# Redesigning a nanobody against a RelE/ParE family toxin

The nanobody covers a mostly helical surface of a RelE/ParE family toxin, part of a type II toxin-antitoxin system. This surface mixes acidic and basic side chains with aliphatic and aromatic ones. All structures and binding effects here are computed, not measured in a laboratory.

Target sequence: MVVYKTRWFDRWSRKHGLQDLSLCNAVDEMMAGLYDADLGGGLFKKRIAREGQGKRSGFRTLIATNKGNRWIFVFGFPKNQRSNIDKDEQEALKRLASELLSYTDEDLEKAKLEDELIGVNCHEEN

Starting nanobody: QVQLQESGGGLVQAGGSLRLSCKASGILFSKVIVTWYRQAPGKERELVALIGVTGKTETVDSVKGRFTISRDNVQNTVYLEMNNLKPEDTAVYYCNAFRSSEMKSYWGQGTQVTVSS

Backbone model:
């Protein structure tokens, strides 16, 4: 099982202090069937609570996954700044999800070398 | 600045062929998903074909076997080869590039395709 962020999500999550551990926990929850919406095409909505804040101040994330060995965070926004993605965003993200889930291992390695996908460290606890 | 420029539209008789081009500056088509859309008067814009970063292509059922999308990375250009054109293919055709690093779409101005019976 491998967890990734797109370049955009990596930059966005760092800006908002959303740690890799929170992403790993979200994946564990999704593997247990705990997600907010299935948008089709392997694209899922998942809420991540912000530490020390009420549920209104959490994040909503979009994850591309086959629910097996590939998990890619592709988009996110703070709930207090917008309520949902619009139709054009959803269409674009579904196309991106389909693209990323169709990647071969060689395609994934190339994307990592080009910094288009960044690995999430779910084992770092030092 | 990202700019997309469509060309190759025109008037053609049913059964004819056209090749549309979309040339880009400020964005590399090899790094993004590129999509052709079309919009007929009074109708919603609809997806026609796309080509992904890896070069994999998809076309909608209504044009499958008649339209082919391709990419030339040296010229930074995407093509839509349209064969066996029908009057129902009449529309303005738009090129769209989605840069996921910005979560942003870029659109060309469109090129008119008119298929007469």
């Amino acid at each position: 099982m491998v967890v990734y962020k797109t370049r955009w999500f990596d930059r966005w999550s760092r800006k908002h202090g959303l740690q890799d551990l929170s992403l790993c926990n979200a994946v564990d929850e999704m593997m247990a069937g705990l997600y907010d919406a299935d948008l089709g095409g392997g694209l899922f909505k998942k809420r991540i609570a912000r530490e020390g804040q009420g549920k209104r101040s959490g994040f909503r994330t979009l994850i591309a996954t086959n629910k097996g060995n590939r998990w890619i965070f592709v988009f996110g926004f703070p709930k207090n700044q917008r309520s949902n993605i619009d139709k054009d965003e959803q269409e674009a993200l579904k196309r991106l999800a389909s693209e990323l889930l169709s990647y071969t291992d060689e395609d994934l390695e190339k994307a990592k070398l080009e910094d288009e996908l960044i690995g999430v460290n779910c084992h770092e606890e030092n | 600045q990202v700019q997309l420029q469509e060309s190759g539209g025109g008037l053609v008789q049913a059964g004819g062929s056209l090749r549309l081009s979309c040339k880009a500056s400020g964005i590399l088509f090899s790094k993004v998903i590129v999509t052709w859309y079309r919009q007929a008067p009074g109708k919603e814009r609809e997806l026609v074909a796309l080509i992904g970063v890896t070069g994999k292509t998809e076309t909608v059922d209504s044009v499958k076997g008649r339209f082919t999308i391709s990419r030339d990375n040296v010229q930074n250009t995407v093509y839509l080869e349209m064969n066996n054109l029908k009057p129902e293919d009449t529309a303005v055709y738009y090129c769209n590039a989605f840069r996921s690093s910005e979560m942003k779409s870029y659109w060309g101005q469109g090129t008119q395709v008119t298929v007469s019976s």

Residues are numbered sequentially along each chain, not by an antibody scheme. Every replacement is in the binder, and each design is built on and compared with the reference, the best design so far.

## Phe29→Leu + Lys56→Arg

Problem: Phe29 in CDR1 has no stable target contact, while Lys56 in CDR2 hydrogen-bonds to the backbone of target Ser102. Is Phe29→Leu + Lys56→Arg a good or bad idea for binding?

Solution: A good idea: predicted affinity rises, and this becomes the reference. Arg56 forms a salt bridge with target Glu99, and rests against and hydrogen-bonds to target Ser102, though binder Val53 stops packing against Glu99. Leu29 makes no lasting contact, so arginine's longer reach is the likelier cause, although the replacements are not tested apart.

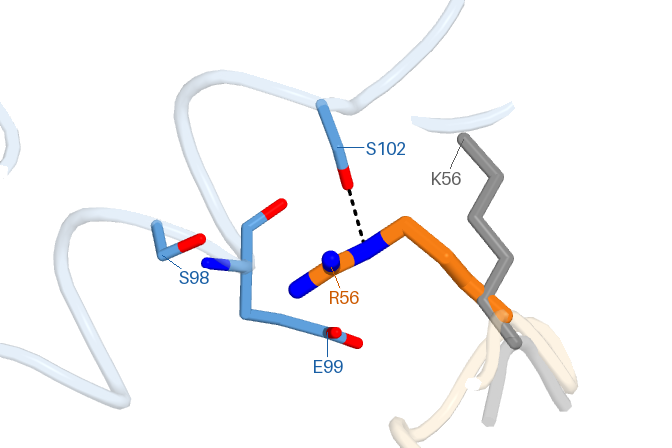
Lys56→Arg, with the old side chain in gray, the new one in orange, and target Ser98, Glu99 and Ser102 in blue. Each close-up shows one of several predicted models, with close polar atoms joined by dashes; some don't hold up in repeat predictions, and the text doesn't count them.

## Thr54→Val + Phe98→His

Problem: Thr54 in CDR2 has a backbone hydrogen bond with target Glu99 and lies against target Tyr103 and Asp107. Phe98 in CDR3 covers target Ala92 and Leu96. What impact does Thr54→Val + Phe98→His have on binding strength?

Solution: Predicted binding strength falls sharply. Val54 keeps the packing but loses the hydrogen bond, and the smaller, more polar His98 loses Leu96. Either change could be responsible.

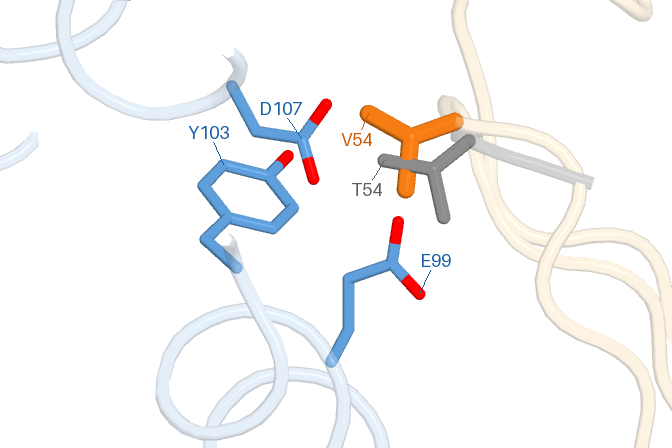
Thr54→Val with target Glu99, Tyr103 and Asp107.

## Gly52→Tyr

Problem: Gly52 in CDR2 only grazes target Glu99. Could you tell me whether Gly52→Tyr improves affinity?

Solution: No, predicted affinity drops. Tyr52 hydrogen-bonds to target Ser98 and lies against Ser98 and Glu99, and binder Val53 regains its Glu99 packing. However, binder Ile33 loses target Leu96, Thr54 loses target Asp107, and Arg56 loses its salt bridge. A side chain here seems to unsettle its neighbors.

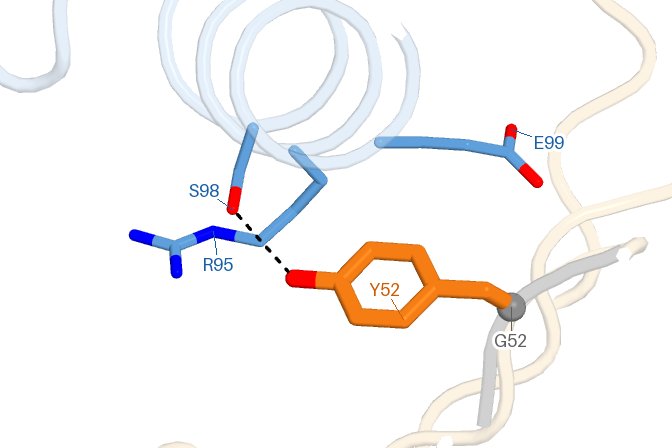
Gly52→Tyr with target Arg95, Ser98 and Glu99.

## Gly52→Asp + Val53→Met

Problem: In CDR2, Gly52 skims target Glu99 and Val53 has a backbone hydrogen bond with it. Does Gly52→Asp + Val53→Met make the nanobody bind better?

Solution: No, it is predicted to bind far worse. Met53 keeps the bond and adds packing, but Asp52 presses a negative charge against Glu99, and the Arg56 salt bridge disappears. Repulsion plausibly contributes.

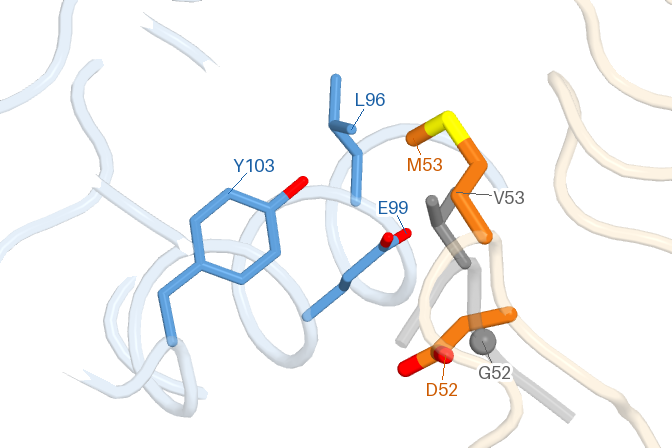
Gly52→Asp + Val53→Met with target Leu96, Glu99 and Tyr103.

## Arg56→Leu

Problem: Arg56 pairs with target Glu99, and touches and hydrogen-bonds to target Ser102. Is Arg56→Leu a good or bad idea?

Solution: A bad idea; predicted binding drops steeply. Leu56 only brushes Ser102. Its side chain has neither charge nor hydrogen-bond donors, which this polar patch appears to need.

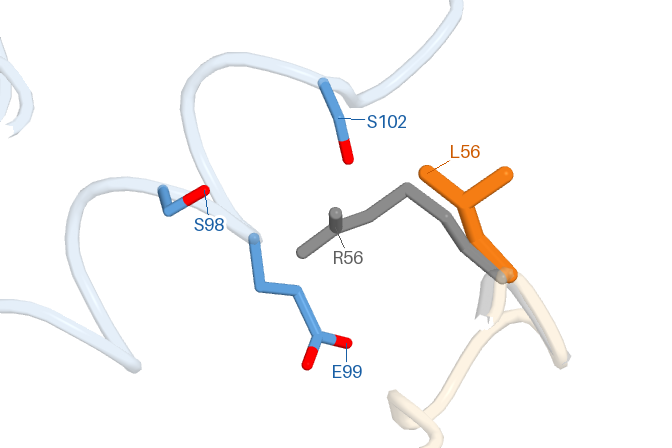
Arg56→Leu with target Ser98, Glu99 and Ser102.

## Leu50→Gln + Gly52→Asp

Problem: Leu50 in CDR2 leans on target Arg95, and Gly52 lightly touches target Glu99. How does Leu50→Gln + Gly52→Asp affect binding strength?

Solution: Computed binding strength decreases greatly. Gln50 still meets Arg95, while Asp52 again crowds the like-charged Glu99. Binder Val53 trades its backbone bond with Glu99 for packing, and Arg56 loses its salt bridge. Suspicion falls on the recurring Asp52, though it is never tested alone.

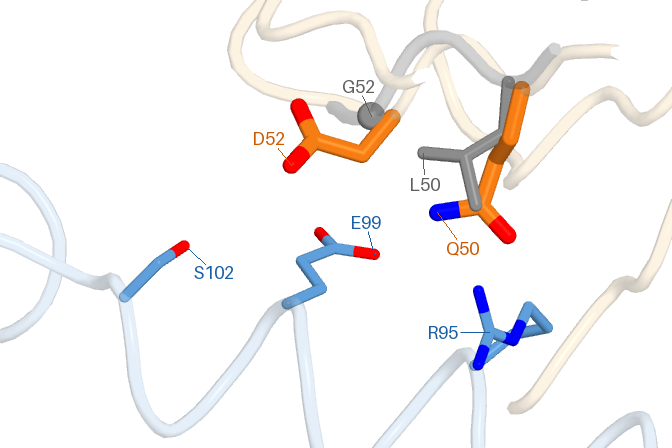
Leu50→Gln + Gly52→Asp with target Arg95, Glu99 and Ser102.

## Gly52→Leu + Glu58→Val + Glu102→Val

Problem: Gly52 grazes target Glu99, Glu58 in CDR2 hydrogen-bonds to target Ser98, and Glu102 in CDR3 brushes target Trp8. Would you say Gly52→Leu + Glu58→Val + Glu102→Val improves affinity?

Solution: No, predicted affinity drops heavily. The binder cannot be placed reliably on the target, so contacts offer no explanation. Valine cannot make Glu58's side-chain hydrogen bonds, but any of the replacements may matter.

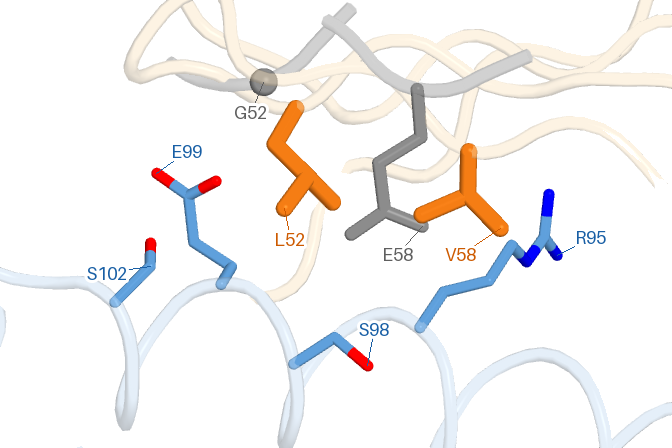
Gly52→Leu + Glu58→Val with target Arg95, Ser98, Glu99 and Ser102.

## Val53→Tyr

Problem: Val53 meets target Glu99 through a backbone hydrogen bond. Does Val53→Tyr make binding stronger?

Solution: No, it is predicted to bind worse. Tyr53 keeps the bond and spreads over target Leu96, Glu99 and Tyr103. These added contacts do not explain the decline; the ring may be too bulky to sit comfortably.

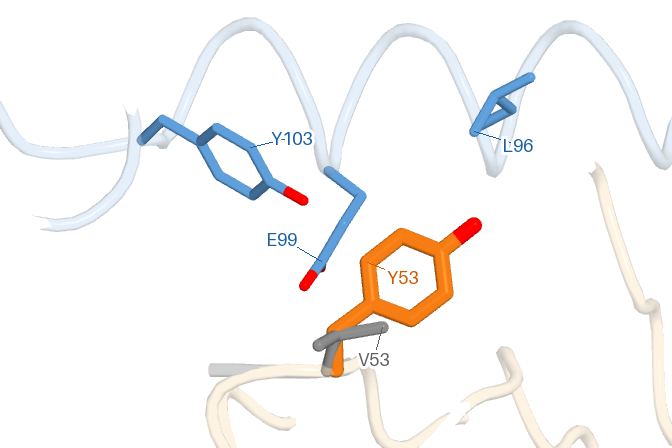
Val53→Tyr with target Leu96, Glu99 and Tyr103.

## Gly52→Ser + Val53→Ala

Problem: Gly52 sits at the edge of target Glu99, and Val53 has a backbone bond with it. Gly52→Ser + Val53→Ala: good idea or bad?

Solution: Bad, with a large fall in predicted binding. Ser52 touches and hydrogen-bonds to Glu99, but Ala53 loses the backbone bond and binder Thr54 leaves target Asp107. The loop may have shifted, through either replacement.

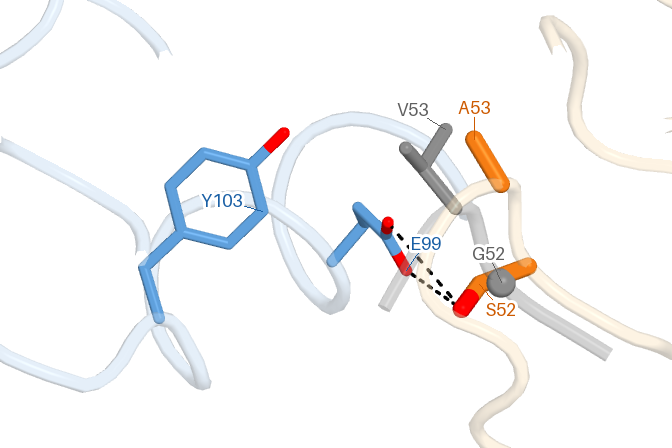
Gly52→Ser + Val53→Ala with target Glu99 and Tyr103.

## Glu102→Pro

Problem: Glu102 in CDR3 makes only glancing contact with target Trp8. What is the impact of Glu102→Pro on binding strength?

Solution: Predicted binding strength decreases sharply, and no dependable bound arrangement emerges. Proline restricts the backbone and removes its amide hydrogen, so it may distort the loop carrying binder Met103, which nestles against target Trp8, Phe75 and Leu93.

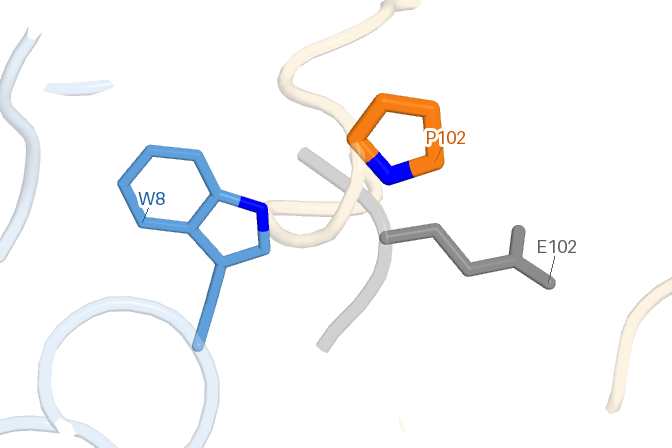
Glu102→Pro with target Trp8.

## Gly52→Ala + Thr54→Val + Ser100→Ala

Problem: Gly52 skims target Glu99. Thr54 has a backbone bond with Glu99 and touches target Tyr103 and Asp107, while Ser100 in CDR3 rests on target Leu96. Could you say whether Gly52→Ala + Thr54→Val + Ser100→Ala improves affinity?

Solution: No, modelled affinity is much lower. Ala52 meets Glu99 and Ala100 keeps Leu96, but Val54 again retains only its packing. Binder Arg56 switches its salt bridge from Glu99 to Asp107. A rearranged CDR2 is a plausible cause, though no single replacement can be blamed.

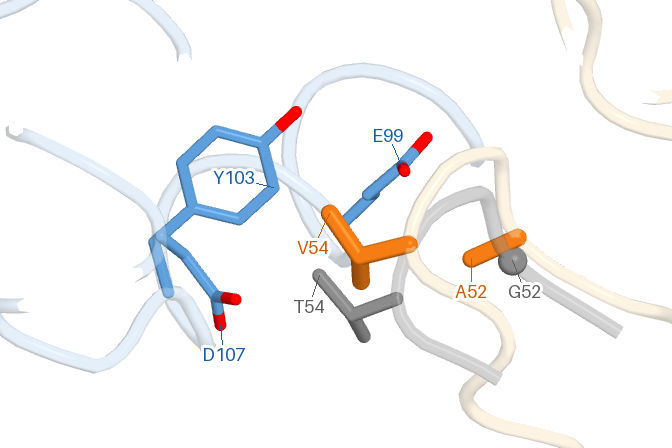
Gly52→Ala + Thr54→Val with target Glu99, Tyr103 and Asp107.

## Gly52→Leu + Arg56→Lys + Ser100→Ile

Problem: Gly52 grazes target Glu99, Arg56 bonds with target Glu99 and Ser102, and Ser100 touches target Leu96. Does Gly52→Leu + Arg56→Lys + Ser100→Ile give better binding?

Solution: No, predicted binding is far worse, and the binder's position is too uncertain to read contacts. The design fills position 52, undoes the earlier arginine and enlarges position 100, and these effects cannot be separated.

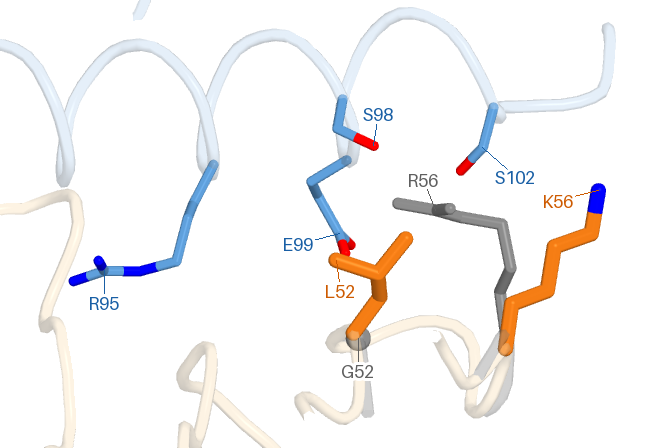
Gly52→Leu + Arg56→Lys with target Arg95, Ser98, Glu99 and Ser102.

## Phe98→Trp

Problem: Phe98 lies across target Ala92 and Leu96. Is Phe98→Trp a good or bad idea for binding?

Solution: A bad idea; predicted binding falls a long way. Trp98 keeps Ala92 but loses Leu96, as histidine did. With both a smaller and a larger ring missing Leu96, phenylalanine's shape seems to suit this nonpolar spot.

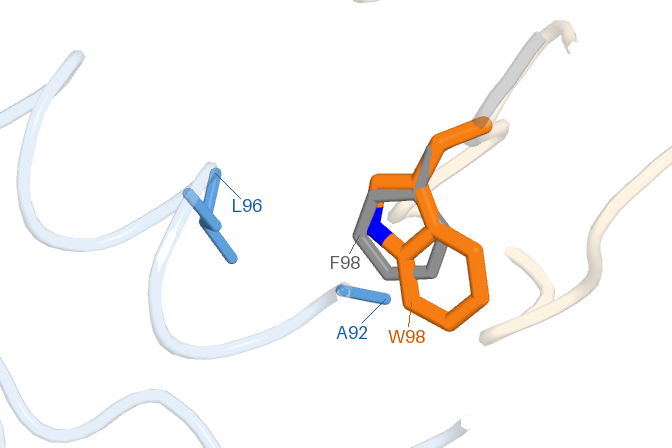
Phe98→Trp with target Ala92 and Leu96.

## Ser105→Ile

Problem: Ser105 in CDR3 has no persistent contact with the target. What does Ser105→Ile do to binding strength?

Solution: Predicted binding strength increases, and this becomes the reference. Ile105 settles against target Asp88 and Ala92, probably extending the nonpolar contact that binder Phe98 makes. Binder Arg56 loses its salt bridge with target Glu99, so that particular pairing seems dispensable.

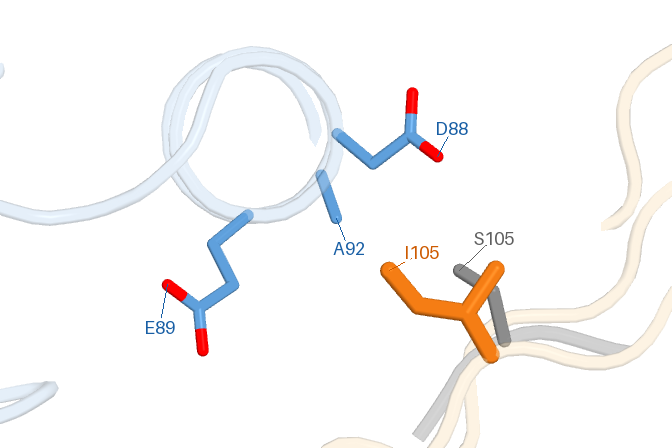
Ser105→Ile with target Asp88, Glu89 and Ala92.

## Ile33→Lys + Val53→Ser + Arg56→Glu

Problem: Ile33 in CDR1 lies against target Arg95, Leu96 and Glu99. Val53 has its backbone bond with Glu99, and Arg56 touches and hydrogen-bonds to target Ser102. Can you tell me whether Ile33→Lys + Val53→Ser + Arg56→Glu improves affinity?

Solution: No, predicted affinity drops steeply, with no trustworthy placement of the binder. Lys33 would bring positive charge near Arg95, and Glu56 negative charge near target Glu99 and Asp107, but these explanations remain conjecture.

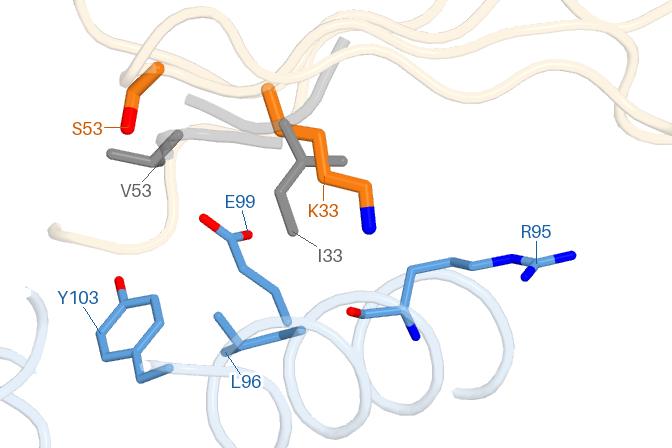
Ile33→Lys + Val53→Ser with target Arg95, Leu96, Glu99 and Tyr103.

## Val32→Thr + Leu50→Glu + Val53→Thr

Problem: Val32 in CDR1 has no stable target contact, Leu50 now only brushes target Arg95, and Val53 has its backbone bond with target Glu99. Does Val32→Thr + Leu50→Glu + Val53→Thr make the nanobody bind better?

Solution: Yes, predicted binding goes up, and this becomes the reference. Glu50 forms a salt bridge with Arg95. Thr53, shaped like valine but bearing a hydroxyl, keeps the backbone bond and adds hydrogen bonding and packing with Glu99. Thr32 makes no lasting contact, while binder framework Trp107 gains a hydrogen bond to target Asp88. Better polar matching probably helps, though credit belongs to the set.

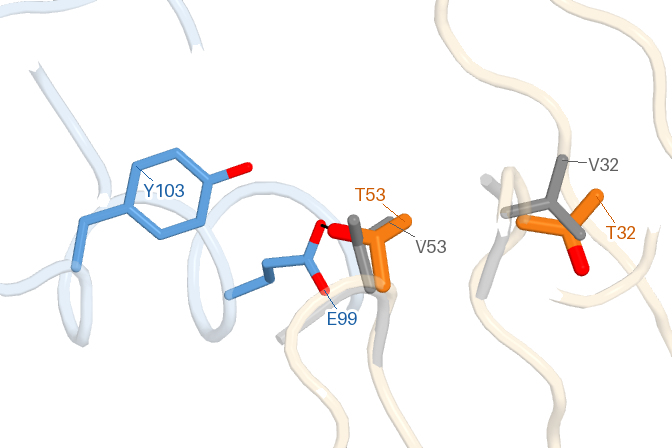
Val32→Thr + Val53→Thr with target Glu99 and Tyr103.

## The best design and what the target wants

The overall best design carries Phe29→Leu + Val32→Thr + Leu50→Glu + Val53→Thr + Lys56→Arg + Ser105→Ile. It is predicted to bind far better than the start, and its interface is modelled with confidence.

Final nanobody: QVQLQESGGGLVQAGGSLRLSCKASGILLSKTIVTWYRQAPGKERELVAEIGTTGRTETVDSVKGRFTISRDNVQNTVYLEMNNLKPEDTAVYYCNAFRSSEMKIYWGQGTQVTVSS

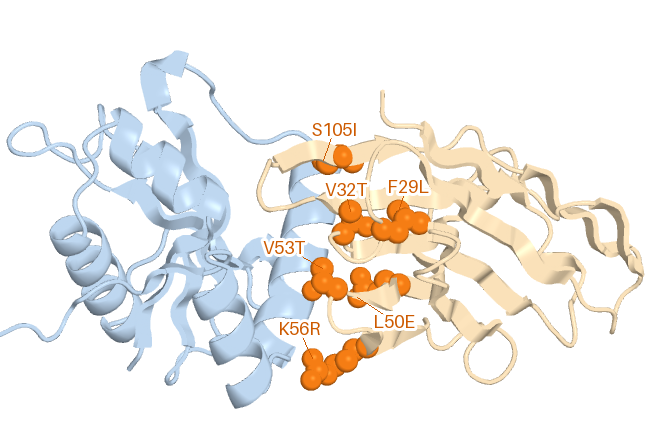
The final complex, with the target in pale blue, the binder in pale orange, and side chains that differ from the start as orange spheres.

The predictions favor nonpolar side chains along the target helix bearing Ala92 and Leu96: binder Ile33, Phe98 and Ile105, the last also reaching target Asp88 and Glu89. Binder Ser100 adds contact with Leu96, and Met103 covers target Trp8, Phe75 and Leu93. Framework Tyr37 and Leu47 lie against target Glu91 and Arg95, respectively.

Around this core, they favor complementary charges and hydrogen bonds. Binder Glu50 pairs with target Arg95, Arg56 now with target Asp107, and framework Arg45 with target Asp88. Binder Thr53 bonds to target Glu99, Trp107 to Asp88, and Ser101, through a backbone bond, to target Arg11. Binder Thr54 rests against target Tyr103 and Asp107.

They also favor keeping glycine at binder position 52, since every design that replaces it fares worse. The choices to avoid are tyrosine at 53, leucine at 56, tryptophan at 98 and proline at 102. Valine at 54, histidine at 98 and acidic residues beside target Glu99 are suspect too, though they are seen only in combinations.